# Reading the interface between a minibinder and glycine cleavage system H protein

The binder in this study covers a mixed surface on glycine cleavage system H protein from Chloroflexota. Strands and neighbouring loops offer charged, polar and hydrophobic side chains, and a helix near the end of the chain adds a largely nonpolar patch. All structures and binding outcomes described here come from computation, not experiment.

Target sequence: MANLTYPANLKYTESDEWVRVDGDQATIGITDYAQDQLGDIVYIELPWDASQSVSHEAKFGDIESVKATSELISPISGEMVKVNEALKDTPELINDSPYDEGWMLVVKVTKPEELDSLMSAEEYQPGRPLPGRPLPGRPQGSPLLYTGLASQSGV

Starting binder, 91 residues with three helices: MEDMRDVLKIMQKQYEGLENTEELVKTPEGRRLYELAKRILEEMIRELVEAIRERRRRGESAERPSPEELAELERRAAIVDALLEEAERRR

The two are predicted to dock like this:
């Protein structure tokens, strides 16, 4: 039932990342839509040693949630300036505050022309979550976990 | 033999399956049991993720769960299964 928001001052990607540009630097995270689709985030892997570069459309990290694992794709090329280390211990900041406390990387932009390919908030409007958004689930009566984990599942 | 990441993916898939079928449980008591099962499974997922993180921090691979970890996962899986069976009888 969350009303999803897409701040007008940000730029967006088709893989659901956002970018806030501040001079020659850019801050990167995932959108309100992305965190809603993932559900409760329990772990994020980022390049914690912020001495790396990231490349446009290349993977920079991974997110684990209660129902999915997903890759993080960089919207732009740049040299890392900092990484949000609070996410190591408090990844749920991404669910609670995707555009503020849930930021992931700050980079110094090395190819500013790549910003021209990003979407505005008006362009980004990803498909609205459908009623009953979770796709069809397991059949009724199926065991919860693999037989190996619940070795006596004959209940 | 499954490593910890394989177990994690299995539990994540099961959690998503529970979310997808939650609407089929119509009685209040059935829903309460269903929500409890989901909460336990979520706790199992969070603990496994933490265990994988801890091993990575120590420079160890996240191979198999230890015998103690596996026994605990199996115990809690059985509890979750029992709750879901009862929720289904009351749905």
């Amino acid at each position: 039932m969350a009303n999803l928001t897409y701040p007008a001052n940000l730029k967006y990607t088709e893989s659901d990342e956002w970018v806030r540009v501040d001079g020659d630097q850019a801050t990167i995270g995932i959108t309100d839509y992305a965190q809603d689709q993932l559900g409760d985030i329990v772990y994020i892997e980022l390049p914690w040693d912020a001495s790396q570069s990231v490349s446009h459309e290349a993977k920079f990290g991974d997110i684990e949630s209660v129902k999915a694992t997903s890759e993080l794709i960089s919207p732009i090329s740049g040299e890392m300036v900092k990484v949000n280390e609070a996410l190591k211990d408090t990844p749920e900041l991404i669910n609670d505050s995707p555009y503020d406390e849930g930021w992931m990387l700050v980079v110094k932009v090395t190819k500013p022309e790549e910003l021209d390919s990003l979407m505005s908030a008006e362009e980004y409007q990803p498909g609205r979550p459908l009623p009953g958004r979770p796709l069809p689930g397991r059949p009724q009566g199926s065991p919860l976990l693999y037989t190996g984990l619940a070795s006596q599942s004959g209940v | 033999m499954e490593d910890m990441r394989d177990v994690l993916k299995i539990m994540q898939k099961q959690y998503e399956g529970l979310e997808n079928t939650e609407e089929l449980v119509k009685t209040p008591e059935g829903r309460r049991l269903y929500e409890l099962a989901k909460r336990i499974l979520e706790e199992m997922i969070r603990e496994l993720v933490e265990a994988i993180r801890e091993r990575r921090r120590r420079g160890e691979s996240a191979e198999r769960p230890s015998p103690e970890e596996l026994a605990e996962l199996e115990r809690r899986a059985a509890i979750v299964d029992a709750l879901l069976e009862e929720a289904e009888r009351r749905r």

Binder helices 1 and 2 lie against the target's strands and the loop holding V66 and K67, while helix 3 meets the target helix around L145 and L149. In each trial, a script makes swaps in the parent, meaning the best binder so far, and the variant is compared with that parent.

## 1. Q12R + E74Q

Between the parent and the Q12R + E74Q variant, the parent is predicted to be much the better binder. Binder Q12, on helix 1, hydrogen-bonds to target T69 and the backbone of S65 and A68, and rests against V66, K67 and A68. Arginine is longer and may not fit this site. On helix 3, E74 touches target L149. The variant has no reliable pose, and the two effects cannot be separated.

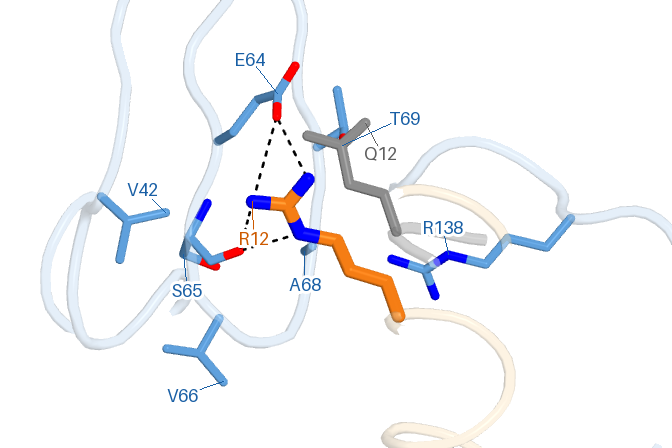
Q12R near target S65, V66, A68 and T69, with the old side chain gray, the new one orange and target residues blue. In every panel, a dashed line is a polar contact in that particular model; the text follows the consensus of the predictions, so the two can differ.

## 2. Q12L + V80K

On this prediction, Q12L + V80K would make binding weaker. Leucine is close to glutamine in size but has no amide with which to hydrogen-bond to the target loop. Binder V80, on helix 3, has no consistent target contact, so the lost amide is the likelier cause, although the variant's placement is uncertain.

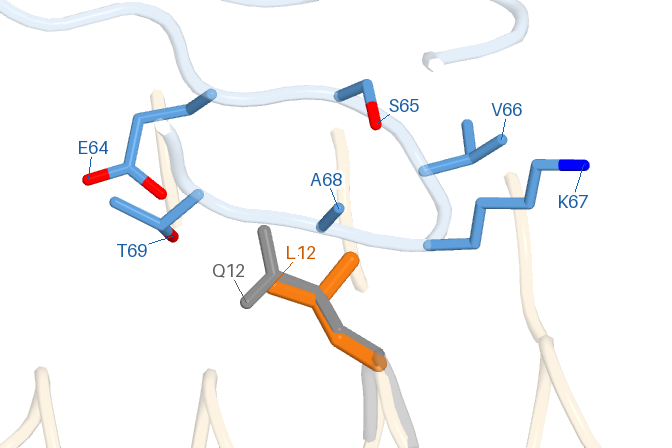
Q12L, overlaid on the parent's pose, beside target S65 through T69.

## 3. Y15W + R91N

Y15W + R91N looks like a large downgrade in predicted binding. Binder Y15, on helix 1, leans on target V66, where tryptophan's larger ring may be hard to accommodate. R91, at the binder's tip, makes no regular contact. Suspicion falls on the tryptophan, but no dependable pose shows a clash.

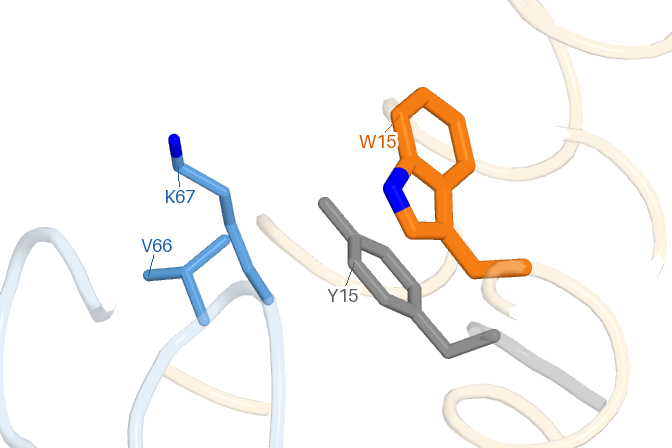
Y15W beside target V66 and K67.

## 4. Q12F + E19R

Of the parent and the Q12F + E19R variant, the better predicted binder is the parent. Phenylalanine cannot make the hydrogen bonds of binder Q12. Further along helix 1, E19 forms a salt bridge with target K67, and arginine would set like charges together. Either change could explain why the model cannot place the variant with confidence.

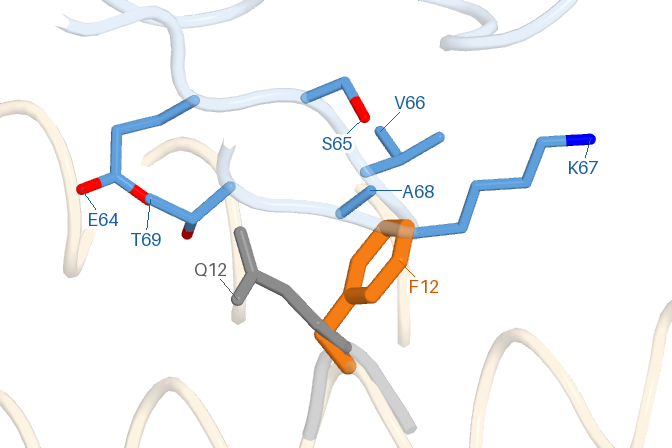
Q12F, superimposed on the parent's pose, beside target S65 through T69.

## 5. E74H + R91F

The model expects E74H + R91F to leave binding about the same. Histidine touches target L149 just as binder E74 does, and F91, like R91, finds no lasting partner. The negative charge at position 74 therefore seems dispensable. The parent is kept.

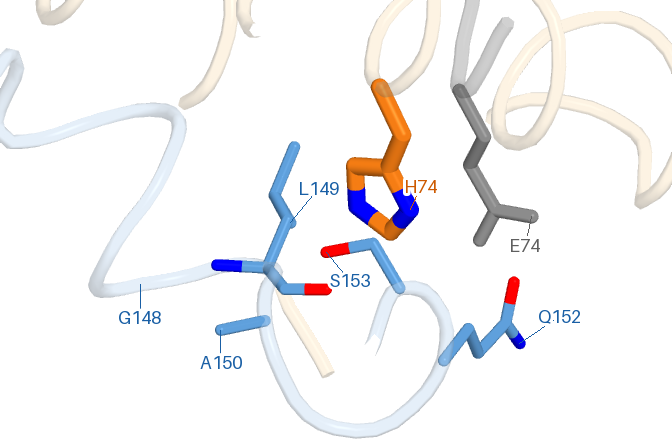
E74H beside target L149, A150 and S153.

## 6. E16V + R91N

E16V + R91N looks like an upgrade in predicted binding. Binder E16, on helix 1, lies against target K67 without forming a salt bridge. Valine keeps the contact and may suit the hydrocarbon part of the lysine. N91 stays unengaged, and binder Q12 loses its contact with target V66.

These contacts do not clearly explain the gain, and neither swap is tested alone. The tolerance of R91N here does strengthen the case against Y15W in trial 3. Both swaps carry forward into the new parent.

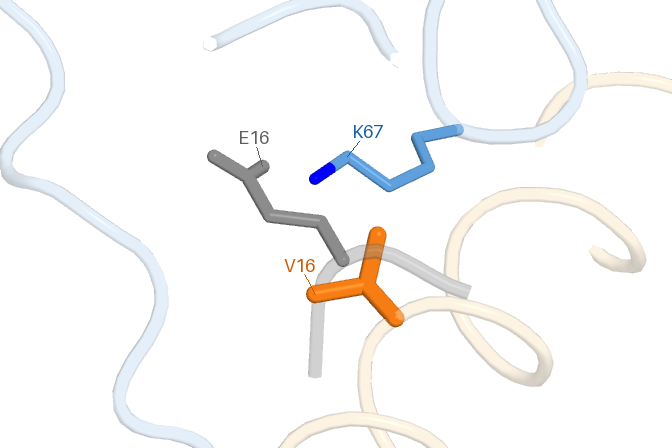
E16V beside target K67.

## 7. G17D + N20E

Of the parent and the G17D + N20E variant, neither is predicted to bind appreciably better. Neither helix 1 position holds a regular target contact in the parent. D17 gains none, and E20 only grazes target P131 and R133. Binder R56 picks up a salt bridge with target E45, to no evident benefit, and the parent stays.

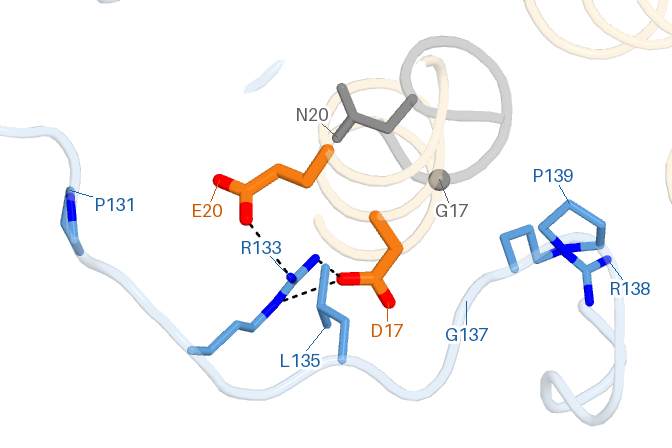
N20E and G17D, with target P131, R133, L135 and R138.

## 8. E19R + V49A

On this prediction, E19R + V49A would make binding much weaker. Arginine again replaces the acidic partner of target K67. Binder V49, on helix 2, sits against target V42 and Y43, and alanine would cover less of that hydrophobic patch. Both losses are plausible, but no credible pose emerges to confirm them.

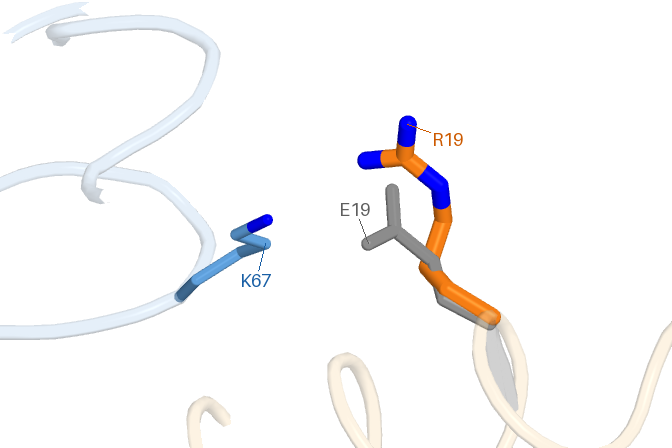
E19R, overlaid on the parent's pose, beside target K67.

## 9. Q12N + E19Q

Q12N + E19Q comes out as a steep downgrade in computed binding, with no trustworthy pose. Asparagine keeps the amide of binder Q12 but is one carbon shorter, and may not reach the target backbone. Glutamine keeps the shape of E19 but lacks the charge for a salt bridge with target K67. Even conservative swaps can remove the property a contact needs.

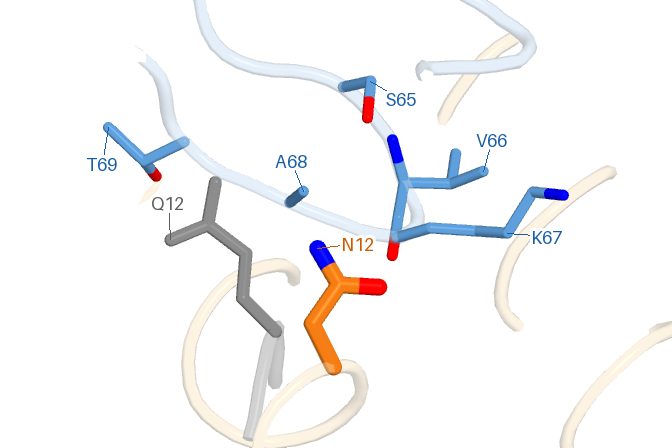
Q12N beside target S65 through T69.

## 10. Y15Q + V49Y

Set against the Y15Q + V49Y variant, the parent is by far the better predicted binder. Glutamine removes the binder ring that now lies on target V66 and K67. Tyrosine brings a bulky ring to the place where a compact valine meets target V42 and Y43. With the pose unresolved, lost packing and crowding are both possible causes.

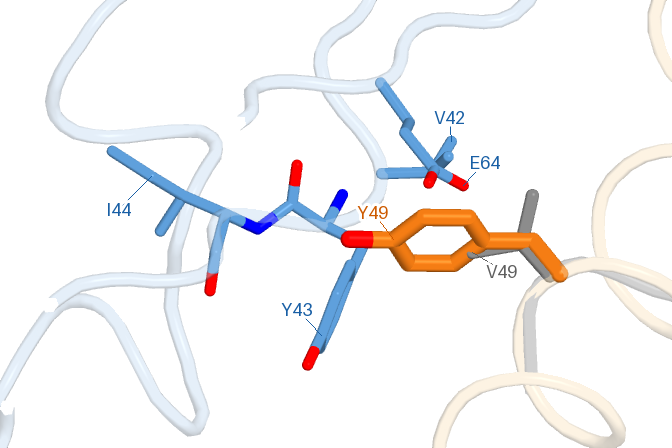
V49Y, superimposed on the parent's pose, near target V42, Y43 and E64.

## 11. M1L + E85L

M1L + E85L is predicted to make little difference to binding. Binder M1 rests on target S153, whereas L1 only brushes L149, Q152 and S153. On helix 3, L85 firms up the faint contact that E85 makes with target L144, but binder R53 loses a salt bridge with target D89. These changes may offset one another, and the parent is retained.

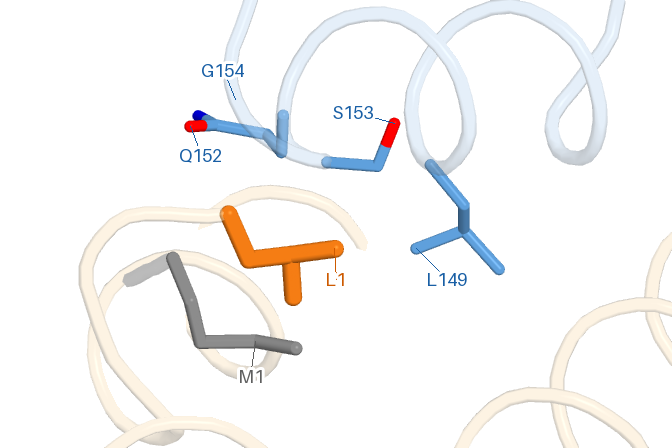
M1L near target L149, Q152 and S153.

## 12. E19S + A78P

E19S + A78P looks like a major downgrade in modelled binding. Serine is short and uncharged, so it cannot replace the salt bridge to target K67. Binder A78 touches target Y146 from helix 3, where proline would remove a backbone hydrogen bond and could bend the helix. The variant's position is too uncertain to tell which matters more.

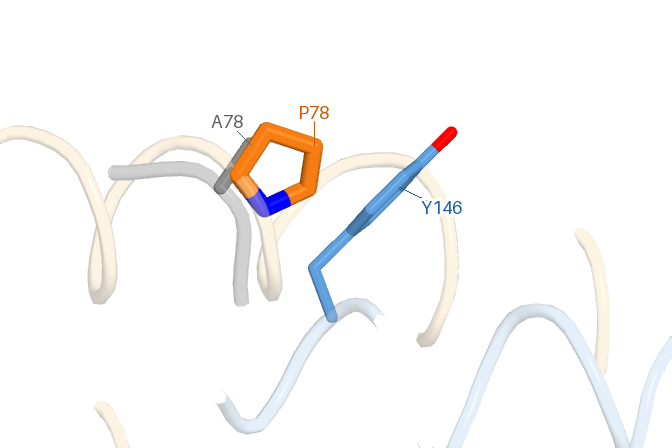
A78P beside target Y146.

## 13. I10P + A77P

Between the parent and the I10P + A77P variant, the prediction favors the parent. Binder I10, on helix 1, contacts target Q152, and A77, on helix 3, nestles against target L145 and Y146. Prolines probably distort both helices where they meet the target, though there is no reliable pose to inspect.

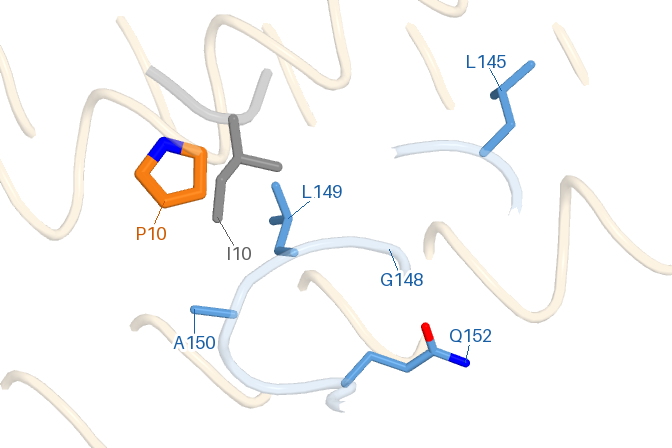
I10P near target L145, G148, L149 and Q152.

## 14. Q12R + V49E

By this calculation, Q12R + V49E would weaken binding greatly. Arginine again displaces the binder amide that hydrogen-bonds to the target loop. Glutamate puts a charge against target V42 and Y43, where valine offers a nonpolar surface. Either could account for the lack of a well-defined complex.

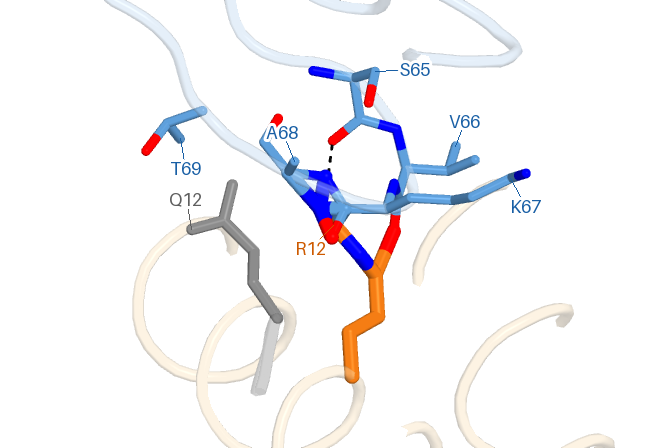
Q12R beside target S65 through T69.

## 15. Q12L + V16I

Q12L + V16I registers as a large downgrade in predicted binding, with the pose left in doubt. Isoleucine adds just one carbon to the binder valine that touches target K67. Leucine gives up the hydrogen bonds of Q12, as in trial 2, which makes it the stronger suspect.

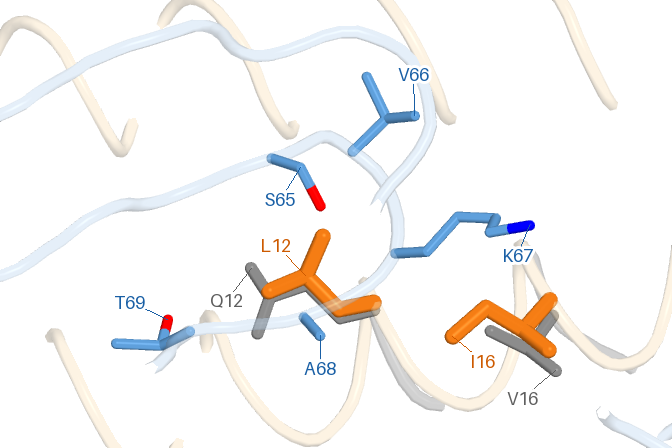
Q12L and V16I, overlaid on the parent's pose, beside target S65 through T69.

## 16. R53Y + E74L

Of the parent and the R53Y + E74L variant, the variant is predicted to be much the better binder. In the parent, R53 on helix 2 touches target Y43, hydrogen-bonds to the backbone of K88 and pairs with D89. Tyrosine instead lies across target Y43, E45 and E64 and hydrogen-bonds to E64. On helix 3, E74 touches only target Y146, while leucine reaches Y146, L149 and A150, a natural match for that nonpolar patch.

The pose shifts as well. Binder I10, E19 and V49 gain packing against target G148, K67 and E64, respectively. Binder R46 loses its salt bridge to target D40, and R56 its hydrogen bond to target Y43. Broader packing seems to outweigh the polar losses, although neither swap can be credited alone. Both carry forward into the new parent.

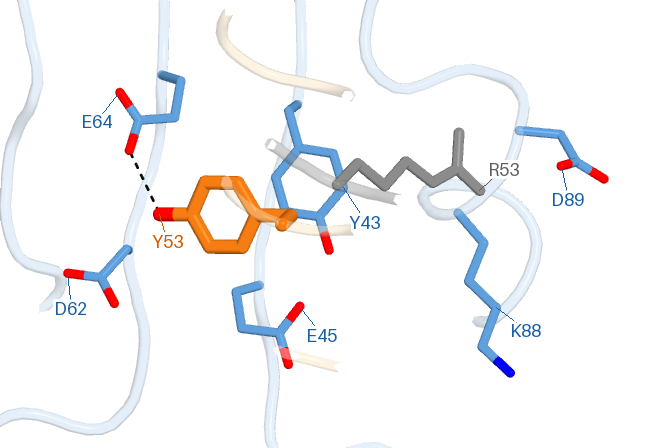
R53Y with target Y43, E45, E64, K88 and D89.

## 17. Q12E + Y53R

On this prediction, Q12E + Y53R would make binding far weaker. Glutamate matches the shape of binder Q12 but cannot donate hydrogen bonds to target backbone carbonyls. Restoring arginine removes the ring that covers target Y43, E45 and E64. No convincing pose results, and the accompanying Q12E prevents a clean test of the tyrosine.

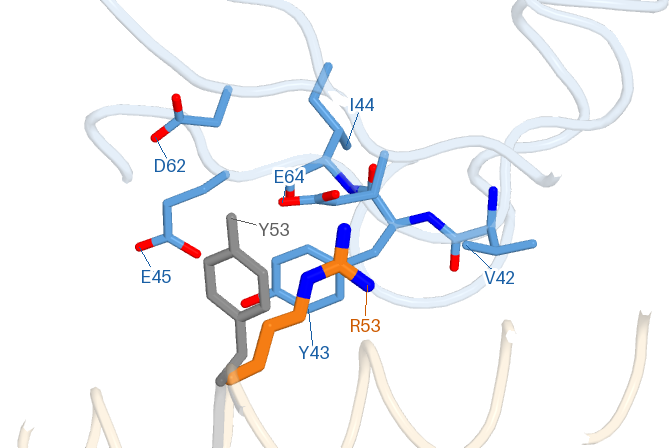
Y53R, superimposed on the parent's pose, near target Y43, E45, D62 and E64.

## 18. Q12E + Y15H

Q12E + Y15H looks like a severe downgrade in computed binding, and the variant cannot be placed reliably. Glutamate again removes the hydrogen-bond donor at binder position 12, while histidine offers target V66 and K67 a smaller, more polar ring than tyrosine. Both swaps probably loosen the hold on the same loop.

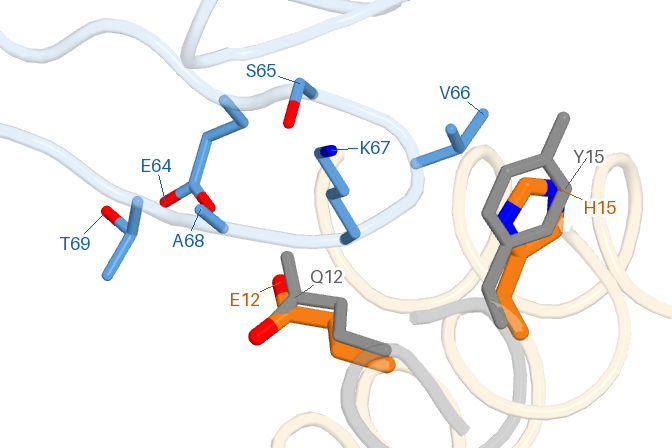
Q12E and Y15H beside target S65 through T69.

## The resulting design

The best design is the variant from trial 16, which carries E16V + R53Y + E74L + R91N. It is predicted to bind far better than the start, with a confidently modelled interface.

Final binder: MEDMRDVLKIMQKQYVGLENTEELVKTPEGRRLYELAKRILEEMIRELVEAIYERRRRGESAERPSPEELAELLRRAAIVDALLEEAERRN

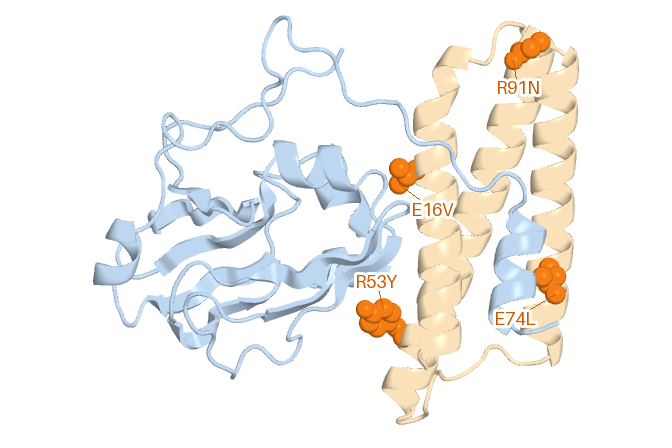
The whole final complex, with the target pale blue, the binder pale orange and side chains that differ from the start as orange spheres.

## What the target wants from a binder

At the target loop, the predictions favor keeping binder Q12 to hydrogen-bond with the backbone of S65 and A68, Y15 to cover V66 and K67, and E19 to pair with K67. Valine at binder position 16 fits beside that lysine. Every variant altering position 12, 15 or 19 fares worse, though each also carries a second swap.

On the target strands, they favor a compact hydrophobic residue at binder position 49, against V42 and Y43, and a tyrosine at 53 that both packs and hydrogen-bonds to E64. On the target helix, they favor nonpolar side chains: binder I10 near G148 and L149, L74 across Y146, L149 and A150, and A77 against L145 and Y146.

The changes to avoid, on these predictions, are prolines in the contacting helices, loss of the amide or its reach at position 12, loss of the negative charge at 19, and charge or a large change in size at 49. Swaps at peripheral binder positions 1, 17, 20 and 85 bring no net predicted gain.